# Recognition of an MqsR family toxin by a nanobody

A protein surface that mixes charged and oily groups poses a problem for any partner. The nonpolar parts reward close contact, but each charge covered along with them needs a substitute for the water it loses. The target here, a type II toxin-antitoxin system MqsR family toxin from Chlorobaculum parvum, has such a surface, with glutamate, aspartate and arginine set among leucine, valine, methionine and proline. All structures and binding effects described here are inferred by computation, not observed.

Target sequence: MEKRKPHYQLEKVQGIVADRNSRPFTMTALRGGLALGLTEPVMREVVLALRRVDFYKSMTTHRDHQLWQDVYHGMTPDGVPVYIKITGFDDDRPPVIQFKAK

Starting nanobody: QVQLQESGGGLVQTGGSLRLSCKASGRSIDSYLVAWSRQAPGKQREFVASILRRIGATYYSGSVKGRFTVSRDNAKETVYLQMNDLKPEDSAVYYCAAAERLRGGSPTERWAYWGRGTQVTVSS

Predicted starting complex, target first:
């Protein structure tokens, strides 16, 4: 399923990402960032720079039609576009962020 | 709204060091993403380094990584570019630039505010 409206509140996700003790990125996201020459702190800043206008779509996974993923189009400091997928949870678990070149 | 003024350029020998300054006025420098770009004669303007506003994370082009360091002093409203181990290919006009957000486009379109530039010349 898809929708054109964010499922998760971006500001709440960004609050978690701003906490330097959080571990929001998957290992695949960290590798993708490294391939772009990004450190984890820079990847966090890319997520923190996202705004509502950067939202692309929200979609459910194939395995779980109740698990929504919000997709944003971000930008690196030197102008490389990136694909950022945010998966949240209804409980207190932190969000999981996927991050790759578009 | 913010005005940027670079300083600290000059003539230096290969292997030498320079520290560039970008002083902001009008608005606080920590409200912006700040970058250094450079342009050599006959070349397009290219990204050098940036310092981001929330965490203050720094990002470098591959050609300067390990040699250049960007930093910010909010009390002085100034961003610095420390350039070490300079090479003749680092010779260019260096520009300070600022924006409220990360965006794509040409190098000149990515940044909303620009300084006038400062010349760096590295001799053999």
């Amino acid at each position: 399923m898809e929708k054109r409206k964010p499922h998760y509140q971006l500001e709440k996700v960004q609050g978690i990402v701003a906490d330097r003790n959080s571990r929001p990125f998957t290992m695949t996201a960290l590798r993708g960032g490294l391939a772009l020459g990004l450190t984890e702190p820079v990847m966090r800043e890319v997520v923190l720079a996202l705004r509502r206008v950067d939202f692309y779509k929200s979609m459910t996974t194939h395995r779980d039609h109740q698990l929504w993923q919000d997709v944003y189009h971000g930008m690196t400091p030197d102008g490389v576009p990136v694909y950022i997928k945010i998966t949240g949870f209804d409980d207190d678990r932190p969000p999981v962020i996927q991050f790759k070149a578009k | 709204q913010v005005q940027l003024q670079e300083s600290g350029g000059g003539l230096v020998q290969t292997g030498g060091s320079l520290r560039l300054s970008c002083k902001a006025s009008g608005r606080s420098i920590d409200s912006y993403l700040v970058a250094w770009s450079r342009q050599a004669p006959g070349k397009q303007r290219e990204f050098v380094a940036s310092i981001l506003r929330r965490i203050g994370a720094t990002y470098y082009s591959g050609s300067v990584k390990g040699r250049f360091t960007v930093s910010r002093d909010n009390a002085k409203e100034t961003v610095y570019l420390q350039m070490n181990d300079l090479k003749p290919e680092d010779s260019a006009v260096y520009y300070c630039a600022a924006a409220e957000r990360l965006r794509g486009g040409s190098p000149t379109e990515r940044w909303a505010y620009w300084g006038r530039g400062t010349q760096v010349t590295v001799s053999s």

Residues are numbered sequentially along each chain, not by an antibody scheme.

Initially, the nanobody's CDR2 loop lies along the target helix bearing Glu45, which hydrogen-bonds to the backbone of binder residues 54 to 57. Binder Phe47, in the framework, rests on the target loop at Pro77 and Asp78. CDR3 spans the surface from target Arg51 to Gly79.

## The Glu45 helix and the Asp78 loop

The first mutant is L52Y+G56Y+G104N. Binder Leu52 lies against target Glu45 and Pro77, Gly56 bonds to Glu45 through its backbone, and Gly104 grazes Met75. The combination is predicted to make a far worse binder. No reliable complex emerges; two new aromatic rings may crowd Glu45, though neither is tested alone.

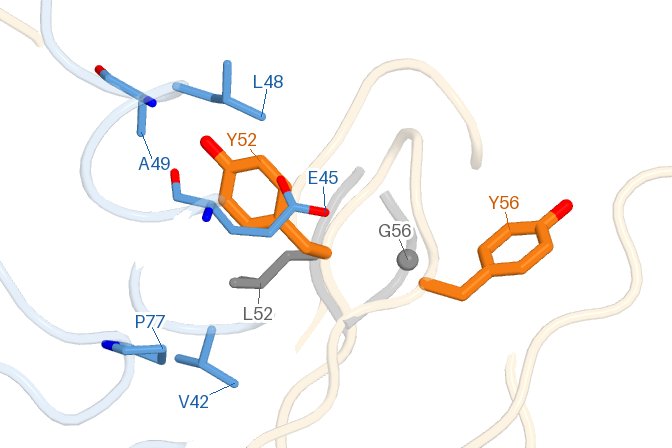
L52Y and G56Y overlaid on the earlier pose near target Glu45 and Pro77, with old side chains gray, new ones orange and target residues blue. In every panel, a dashed line is a polar contact in that particular model; the discussion ignores those that don't recur across predictions.

In R53F+Y59R+R110N, binder Arg53 has only a slight contact with target Glu45 to lose. Tyr59 covers Leu38, Val42 and Pro77 and hydrogen-bonds to Asp78, whose backbone also bonds to Arg110. The modelled interaction is greatly weakened. The binding geometry becomes uncertain, perhaps because arginine, despite complementing the aspartate's charge, cannot replace a flat ring on the nonpolar patch.

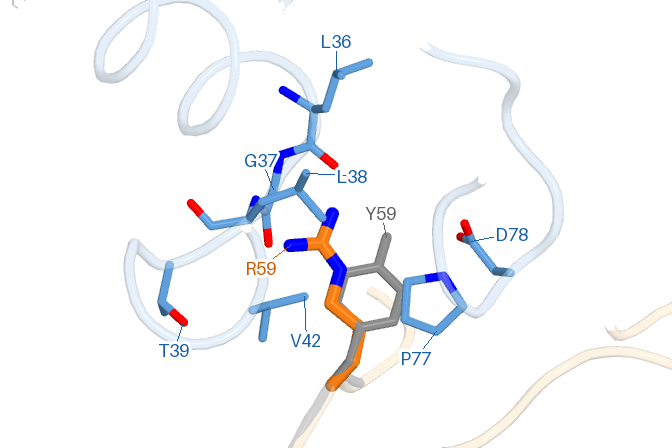
Y59R overlaid on the earlier pose beside target Leu38, Val42, Pro77 and Asp78.

Y59M+L102I+R103F replaces the same tyrosine, along with binder Leu102, which contacts target Val46, Ala49 and Met75 through Pro77, and Arg103, which brushes Met75 and Gly79. In silico, it should lower affinity. Again the placement is unresolved. Methionine lacks the hydroxyl that can bond to Asp78, which is one possible cost.

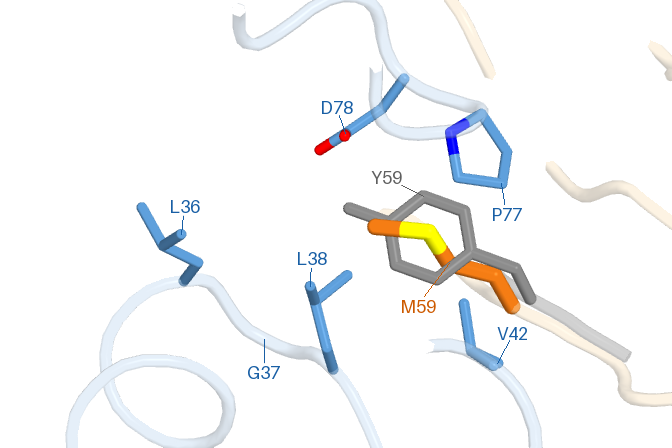
Y59M near target Leu38, Val42, Pro77 and Asp78.

## The Met75 strand and the helix flank

D30S+G104W changes binder Asp30, which has no lasting target contact, and Gly104, at the edge of target Met75. The prediction places it above the running best, and both mutations are kept. Ser30 stays off the target, whereas Trp104 spreads over His73, Gly74, Met75, Pro81, Tyr83 and Lys102 and hydrogen-bonds to the Gly74 backbone. Binder Arg54 gains a bond to the backbone of target Leu48, while Leu102 leaves Val46 and Ala49. The indole, a broad surface with a hydrogen-bond donor, is the likelier source of the gain.

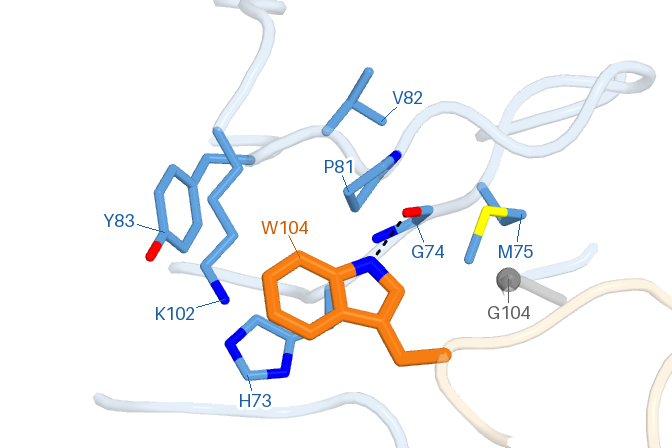
G104W beside target His73, Gly74, Met75, Pro81 and Tyr83, with the old binder overlaid on the new pose.

Next comes L33N+I55L+R110I. In the running best, binder Leu33 is clear of the target, Ile55 meets target Pro41 and Glu45, and Arg110 only skims Gly79. These mutations make for a better predicted binder and are all carried forward. Asn33 makes no persistent contact. Leu55 reaches Arg44, Glu45 and Leu48, with backbone bonds to Arg20 and Glu45, and Ile110 settles on Met75. Improved nonpolar fit may outweigh what is lost: Leu102's contact with Met75, and Trp104's with Tyr83 and the Gly74 backbone.

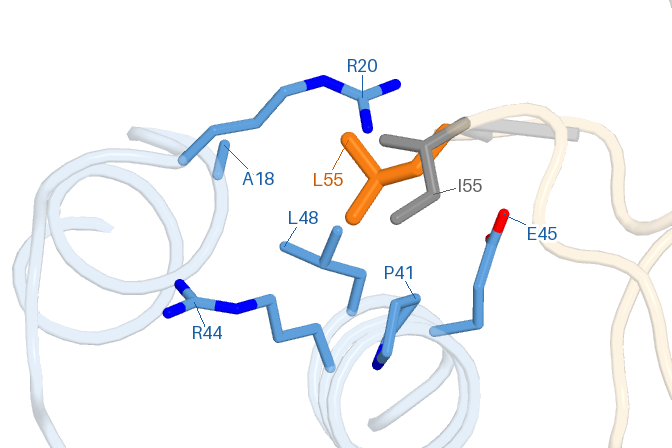
I55L among target Arg20, Pro41, Arg44, Glu45 and Leu48.

## Arg51 and the neighboring nonpolar surface

R53I+R101N removes two binder arginines that sit near the like charge of target Arg51. Arg101 also leans on that residue, forms a salt bridge with Asp54 and bonds to the Ala49 backbone. The computed interaction is weakened. Ile53 only grazes Glu45, and Asn101 only grazes Arg51, so relief from repulsion apparently does not repay the lost contacts.

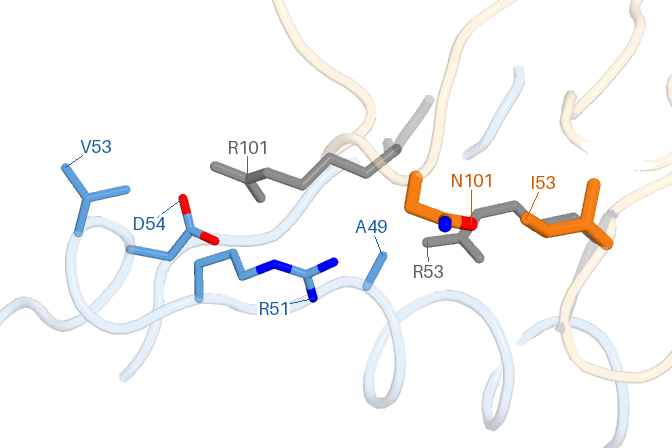
R101N and R53I, with target Ala49, Arg51 and Asp54.

In R54Q+G56A+L102F, binder Arg54 starts out against target Leu48 and bonded to its backbone, Arg54 and Gly56 both offer backbone bonds to Glu45, and Leu102 touches Pro77. In silico, affinity should be about the same, and the running best stands. Gln54 and Ala56 keep the Glu45 bonds, which need no particular side chain. Phe102 adds Ala49 and Met75, but the bonds from position 54 to Leu48 and from Arg101 to Ala49 disappear. Among other small shifts, gains and losses seem to cancel.

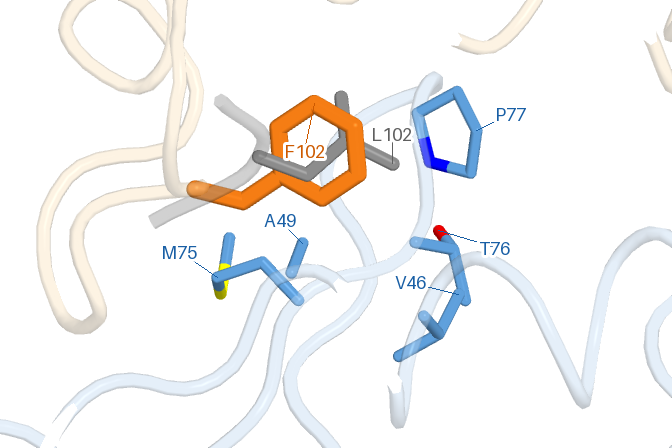
L102F near target Ala49, Met75 and Pro77.

R53Q+W104L removes binder Arg53's charge from near target Arg51 and takes the indole off His73, Gly74, Pro81 and Lys102. The prediction puts it level with the running best, which is retained. Leu104 contacts His73 and Met75, while binder Leu102 picks up Met75 and Ile110 picks up Gly79. A smaller hydrophobe can apparently serve at 104, possibly helped by these neighbors and the reduced repulsion.

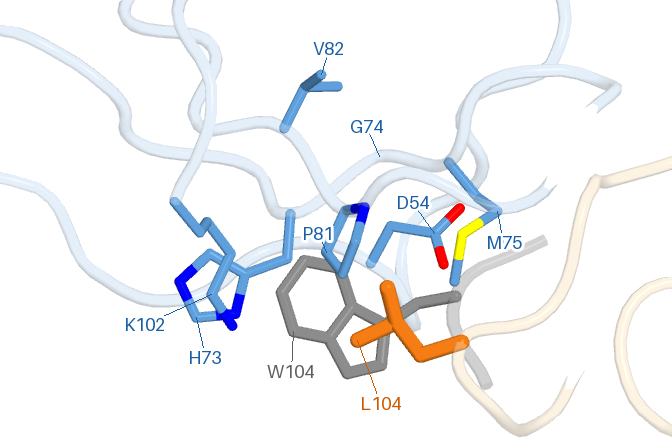
W104L beside target His73, Gly74, Met75 and Pro81.

## Around Glu45 and Pro77

L52Y+L102I+R103L alters binder Leu52, between target Glu45 and Pro77, Leu102, also on Pro77, and Arg103, at the fringe of Met75. The result is predicted to be a far worse binder. It has no dependable docking arrangement. Both L52Y and L102I have appeared in earlier unfavorable mutants, so either could be responsible.

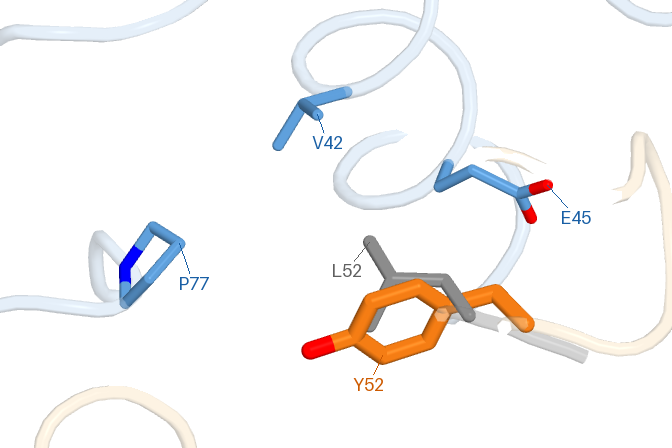
L52Y near target Val42, Glu45 and Pro77.

L52I+T58N+R103K is chemically milder, exchanging binder Leu52 for its isomer and changing Thr58 and Arg103, which lightly touch target Val42 and Met75. The modelled interaction is greatly weakened, with no settled orientation. Since the other two positions contribute little contact, the space between Glu45 and Pro77 may select for leucine's shape as well as its hydrophobicity.

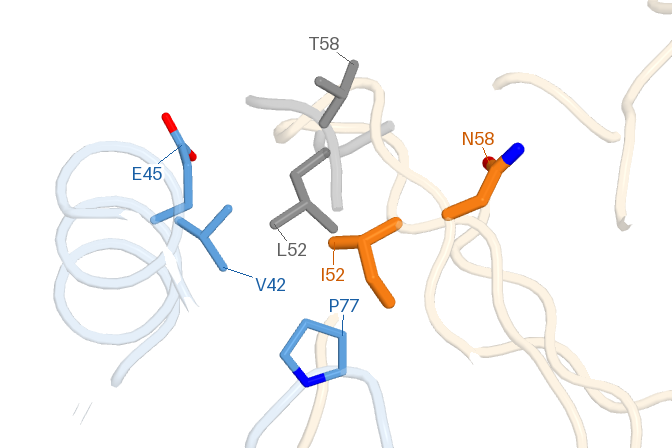
L52I and T58N, with target Val42, Glu45 and Pro77.

L55V+Y59E+R101L changes binder Leu55 on the target's Glu45 helix, Tyr59 beside Asp78, and Arg101 at Arg51 and Asp54. In silico, affinity should fall sharply. No trustworthy structure results, but each change has a plausible cost: valine has less reach, glutamate would face a like charge, and leucine cannot form the salt bridge.

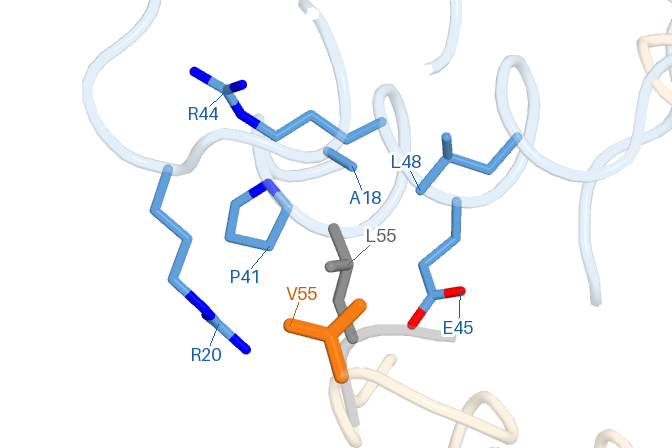
L55V overlaid on the earlier pose near target Arg20, Arg44, Glu45 and Leu48.

Y59W+L102I+P107V replaces binder Tyr59 and Leu102, both in contact with target Pro77, and Pro107, which skims Gly79. The prediction places it far below the running best, and the complex is poorly defined. Tryptophan may not reproduce tyrosine's fit and hydroxyl position, although the recurring L102I is an equally reasonable suspect.

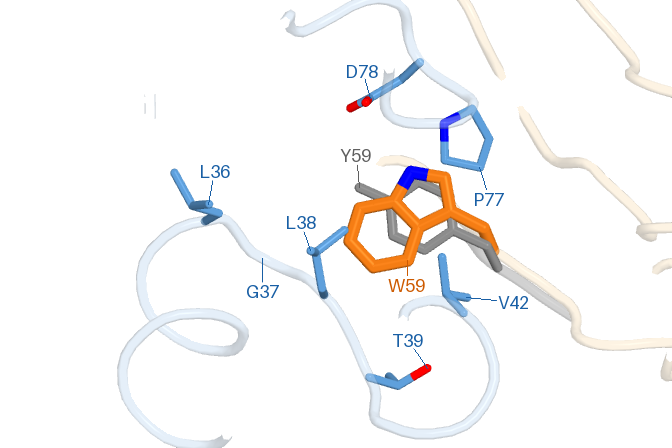
Y59W near target Leu38, Val42, Pro77 and Asp78.

## CDR3 between Arg51 and Gly79

P107G+I110R changes the same binder proline and restores the original arginine in place of Ile110, which rests on target Met75. This makes for a far worse predicted binder. Gly107 loses touch with the target, while Arg110 still meets Met75. The contacts hardly explain so large a drop; a more flexible loop or a charge against methionine might contribute.

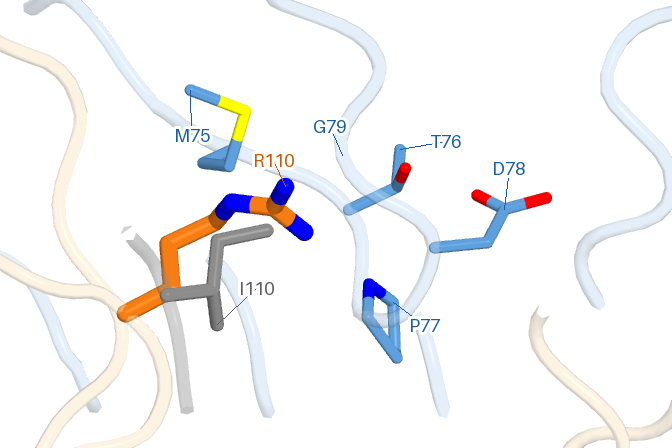
I110R beside target Met75, Pro77 and Gly79.

R101W+R103G+W111F gives up binder Arg101's contacts with target Ala49, Arg51 and Asp54. It also changes Arg103 and Trp111, which only brush Met75 and Pro77, respectively. The computed interaction is strengthened, and this mutant becomes the running best. Trp101 lies against Arg51, Gly103 sits lightly by Asp54 and His73 through Met75, and Phe111 remains peripheral. Binder Leu102 leaves Pro77 and forms backbone-to-backbone hydrogen bonds with Ala49 and Met75. Plausibly, the indole replaces repulsion with a cation–π contact while glycine lets the loop settle closer, but their contributions cannot be separated.

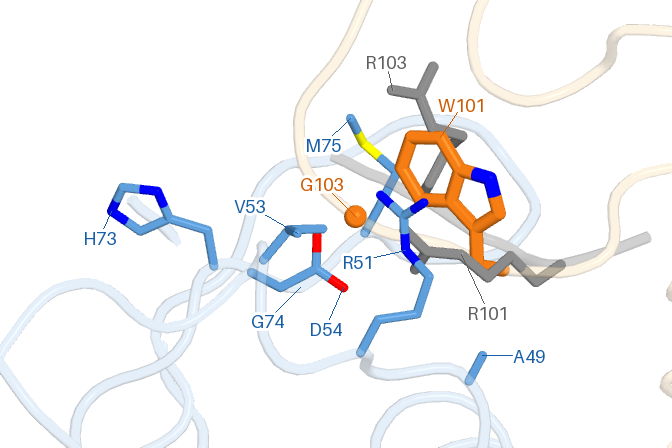
R101W and R103G near target Ala49, Arg51, Asp54 and Met75.

Y32V+T58A+W101N takes binder Trp101 off target Arg51 and also changes Tyr32, which has no regular target contact, and Thr58, at the edge of Val42. In silico, it should lower affinity greatly. The nanobody has no clear placement, and loss of the indole is the most direct candidate cause.

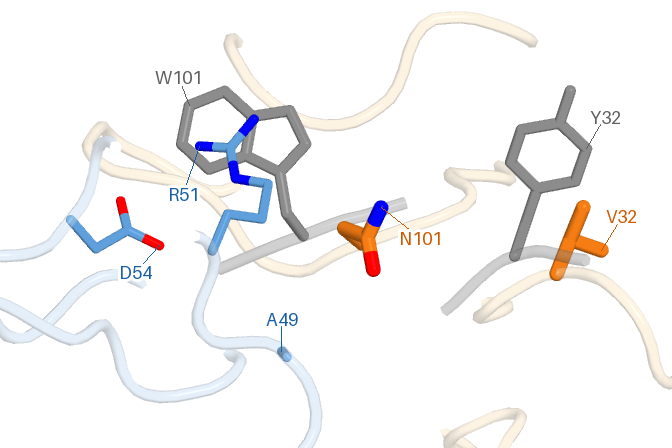
W101N and Y32V, with target Ala49, Arg51 and Asp54.

T58A+W101N+S106P repeats two of those mutations and adds one at binder Ser106, which stays off the target. The prediction puts it far below the running best. Here the contacts can be read: Ala58 still grazes target Val42 and Pro106 stays clear, while Asn101 bonds to the Ala49 backbone but no longer covers Arg51. Binder Leu102 loses both backbone bonds, and Phe47 leaves Pro77. The large residue at 101 may therefore help seat its neighbor, though the new proline could also distort the loop.

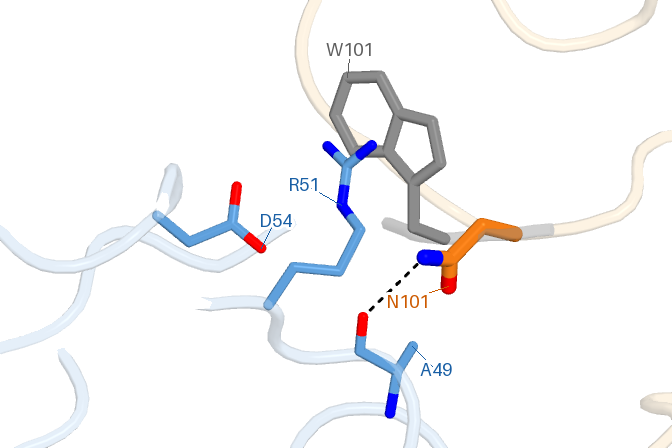
W101N beside target Ala49, Arg51 and Asp54.

S31I+Y32V+W101N pairs removal of the indole from target Arg51 with changes at binder Ser31 and Tyr32, both outside the interface. It is predicted to make a far worse binder, with no dependable geometry. The result again points to W101N, although Y32V, present in both asparagine mutants that lack a clear placement, may add an indirect cost.

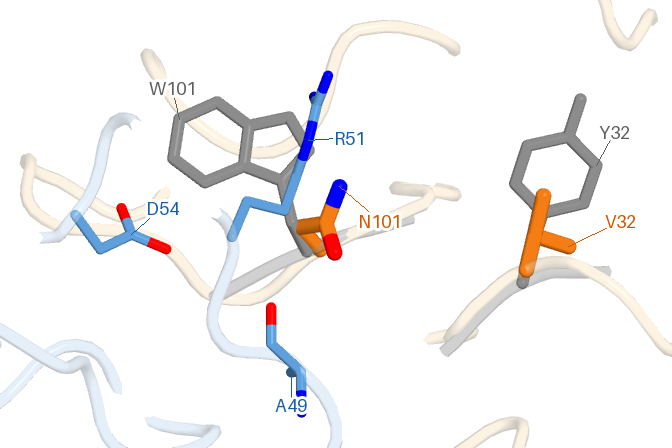
W101N and Y32V near target Ala49, Arg51 and Asp54.

A57M+W101F+W104T changes binder Ala57, nestled against target Pro41, Val42 and Glu45, and Trp101, on Arg51. It also removes Trp104, which now covers the strand surface from His73 to Tyr83 and bonds to the Gly74 and Val82 backbones. The modelled interaction is greatly weakened, and no reliable complex forms. Methionine may crowd the helix and threonine may cover too little, so phenylalanine at 101 cannot be judged on its own.

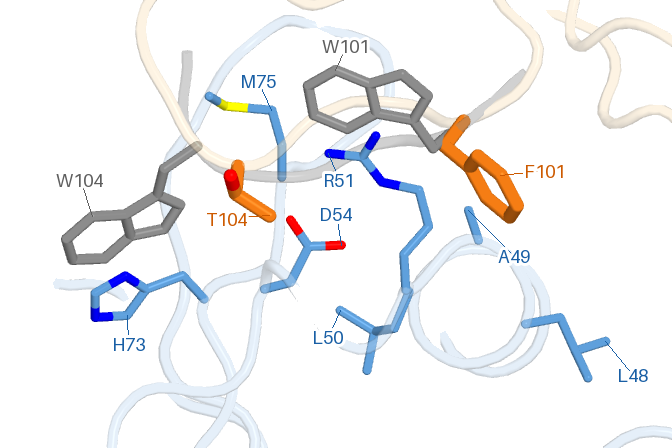
W104T and W101F overlaid on the earlier pose near target Arg51, Asp54, His73 and Met75.

## What the site asks of a binder

The best design overall carries D30S+L33N+I55L+R101W+R103G+G104W+R110I+W111F. It is predicted to bind far better than the starting nanobody, and its interface is modelled with confidence.

Final nanobody: QVQLQESGGGLVQTGGSLRLSCKASGRSISSYNVAWSRQAPGKQREFVASILRRLGATYYSGSVKGRFTVSRDNAKETVYLQMNDLKPEDSAVYYCAAAEWLGWGSPTEIFAYWGRGTQVTVSS

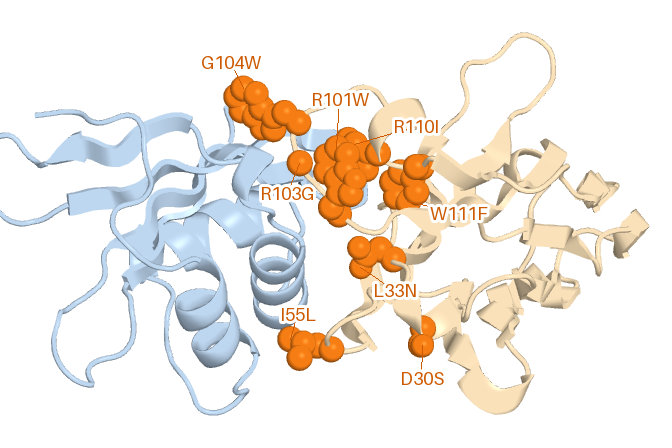
The final complex, with the target pale blue, the binder pale orange and side chains that differ from the start shown as orange spheres.

In CDR2, the predictions favor a backbone that surrounds target Glu45 with hydrogen bonds from binder positions 54 to 57, with small residues at 56 and 57 and leucines at 52 and 55. Binder Tyr59 supplies a ring for target Leu38, Val42 and Pro77 and a hydroxyl for Asp78, supported by framework Phe47.

In CDR3, they favor tryptophan at 101 against target Arg51, followed by Leu102 and Gly103, with the Leu102 backbone bonded to Ala49 and Met75. Position 104 suits a sizeable hydrophobe on the His73 to Met75 strand, either tryptophan or, in one mutant, leucine. Position 110 suits isoleucine against Met75.

The predictions argue against replacing binder Leu52 or Tyr59, and against bulk at 56 or 57, asparagine at 101, isoleucine at 102, small polar residues at 104, and glycine at 107 paired with arginine at 110. Because every mutant combines several mutations, these preferences are firmer as a pattern than as rules for single positions.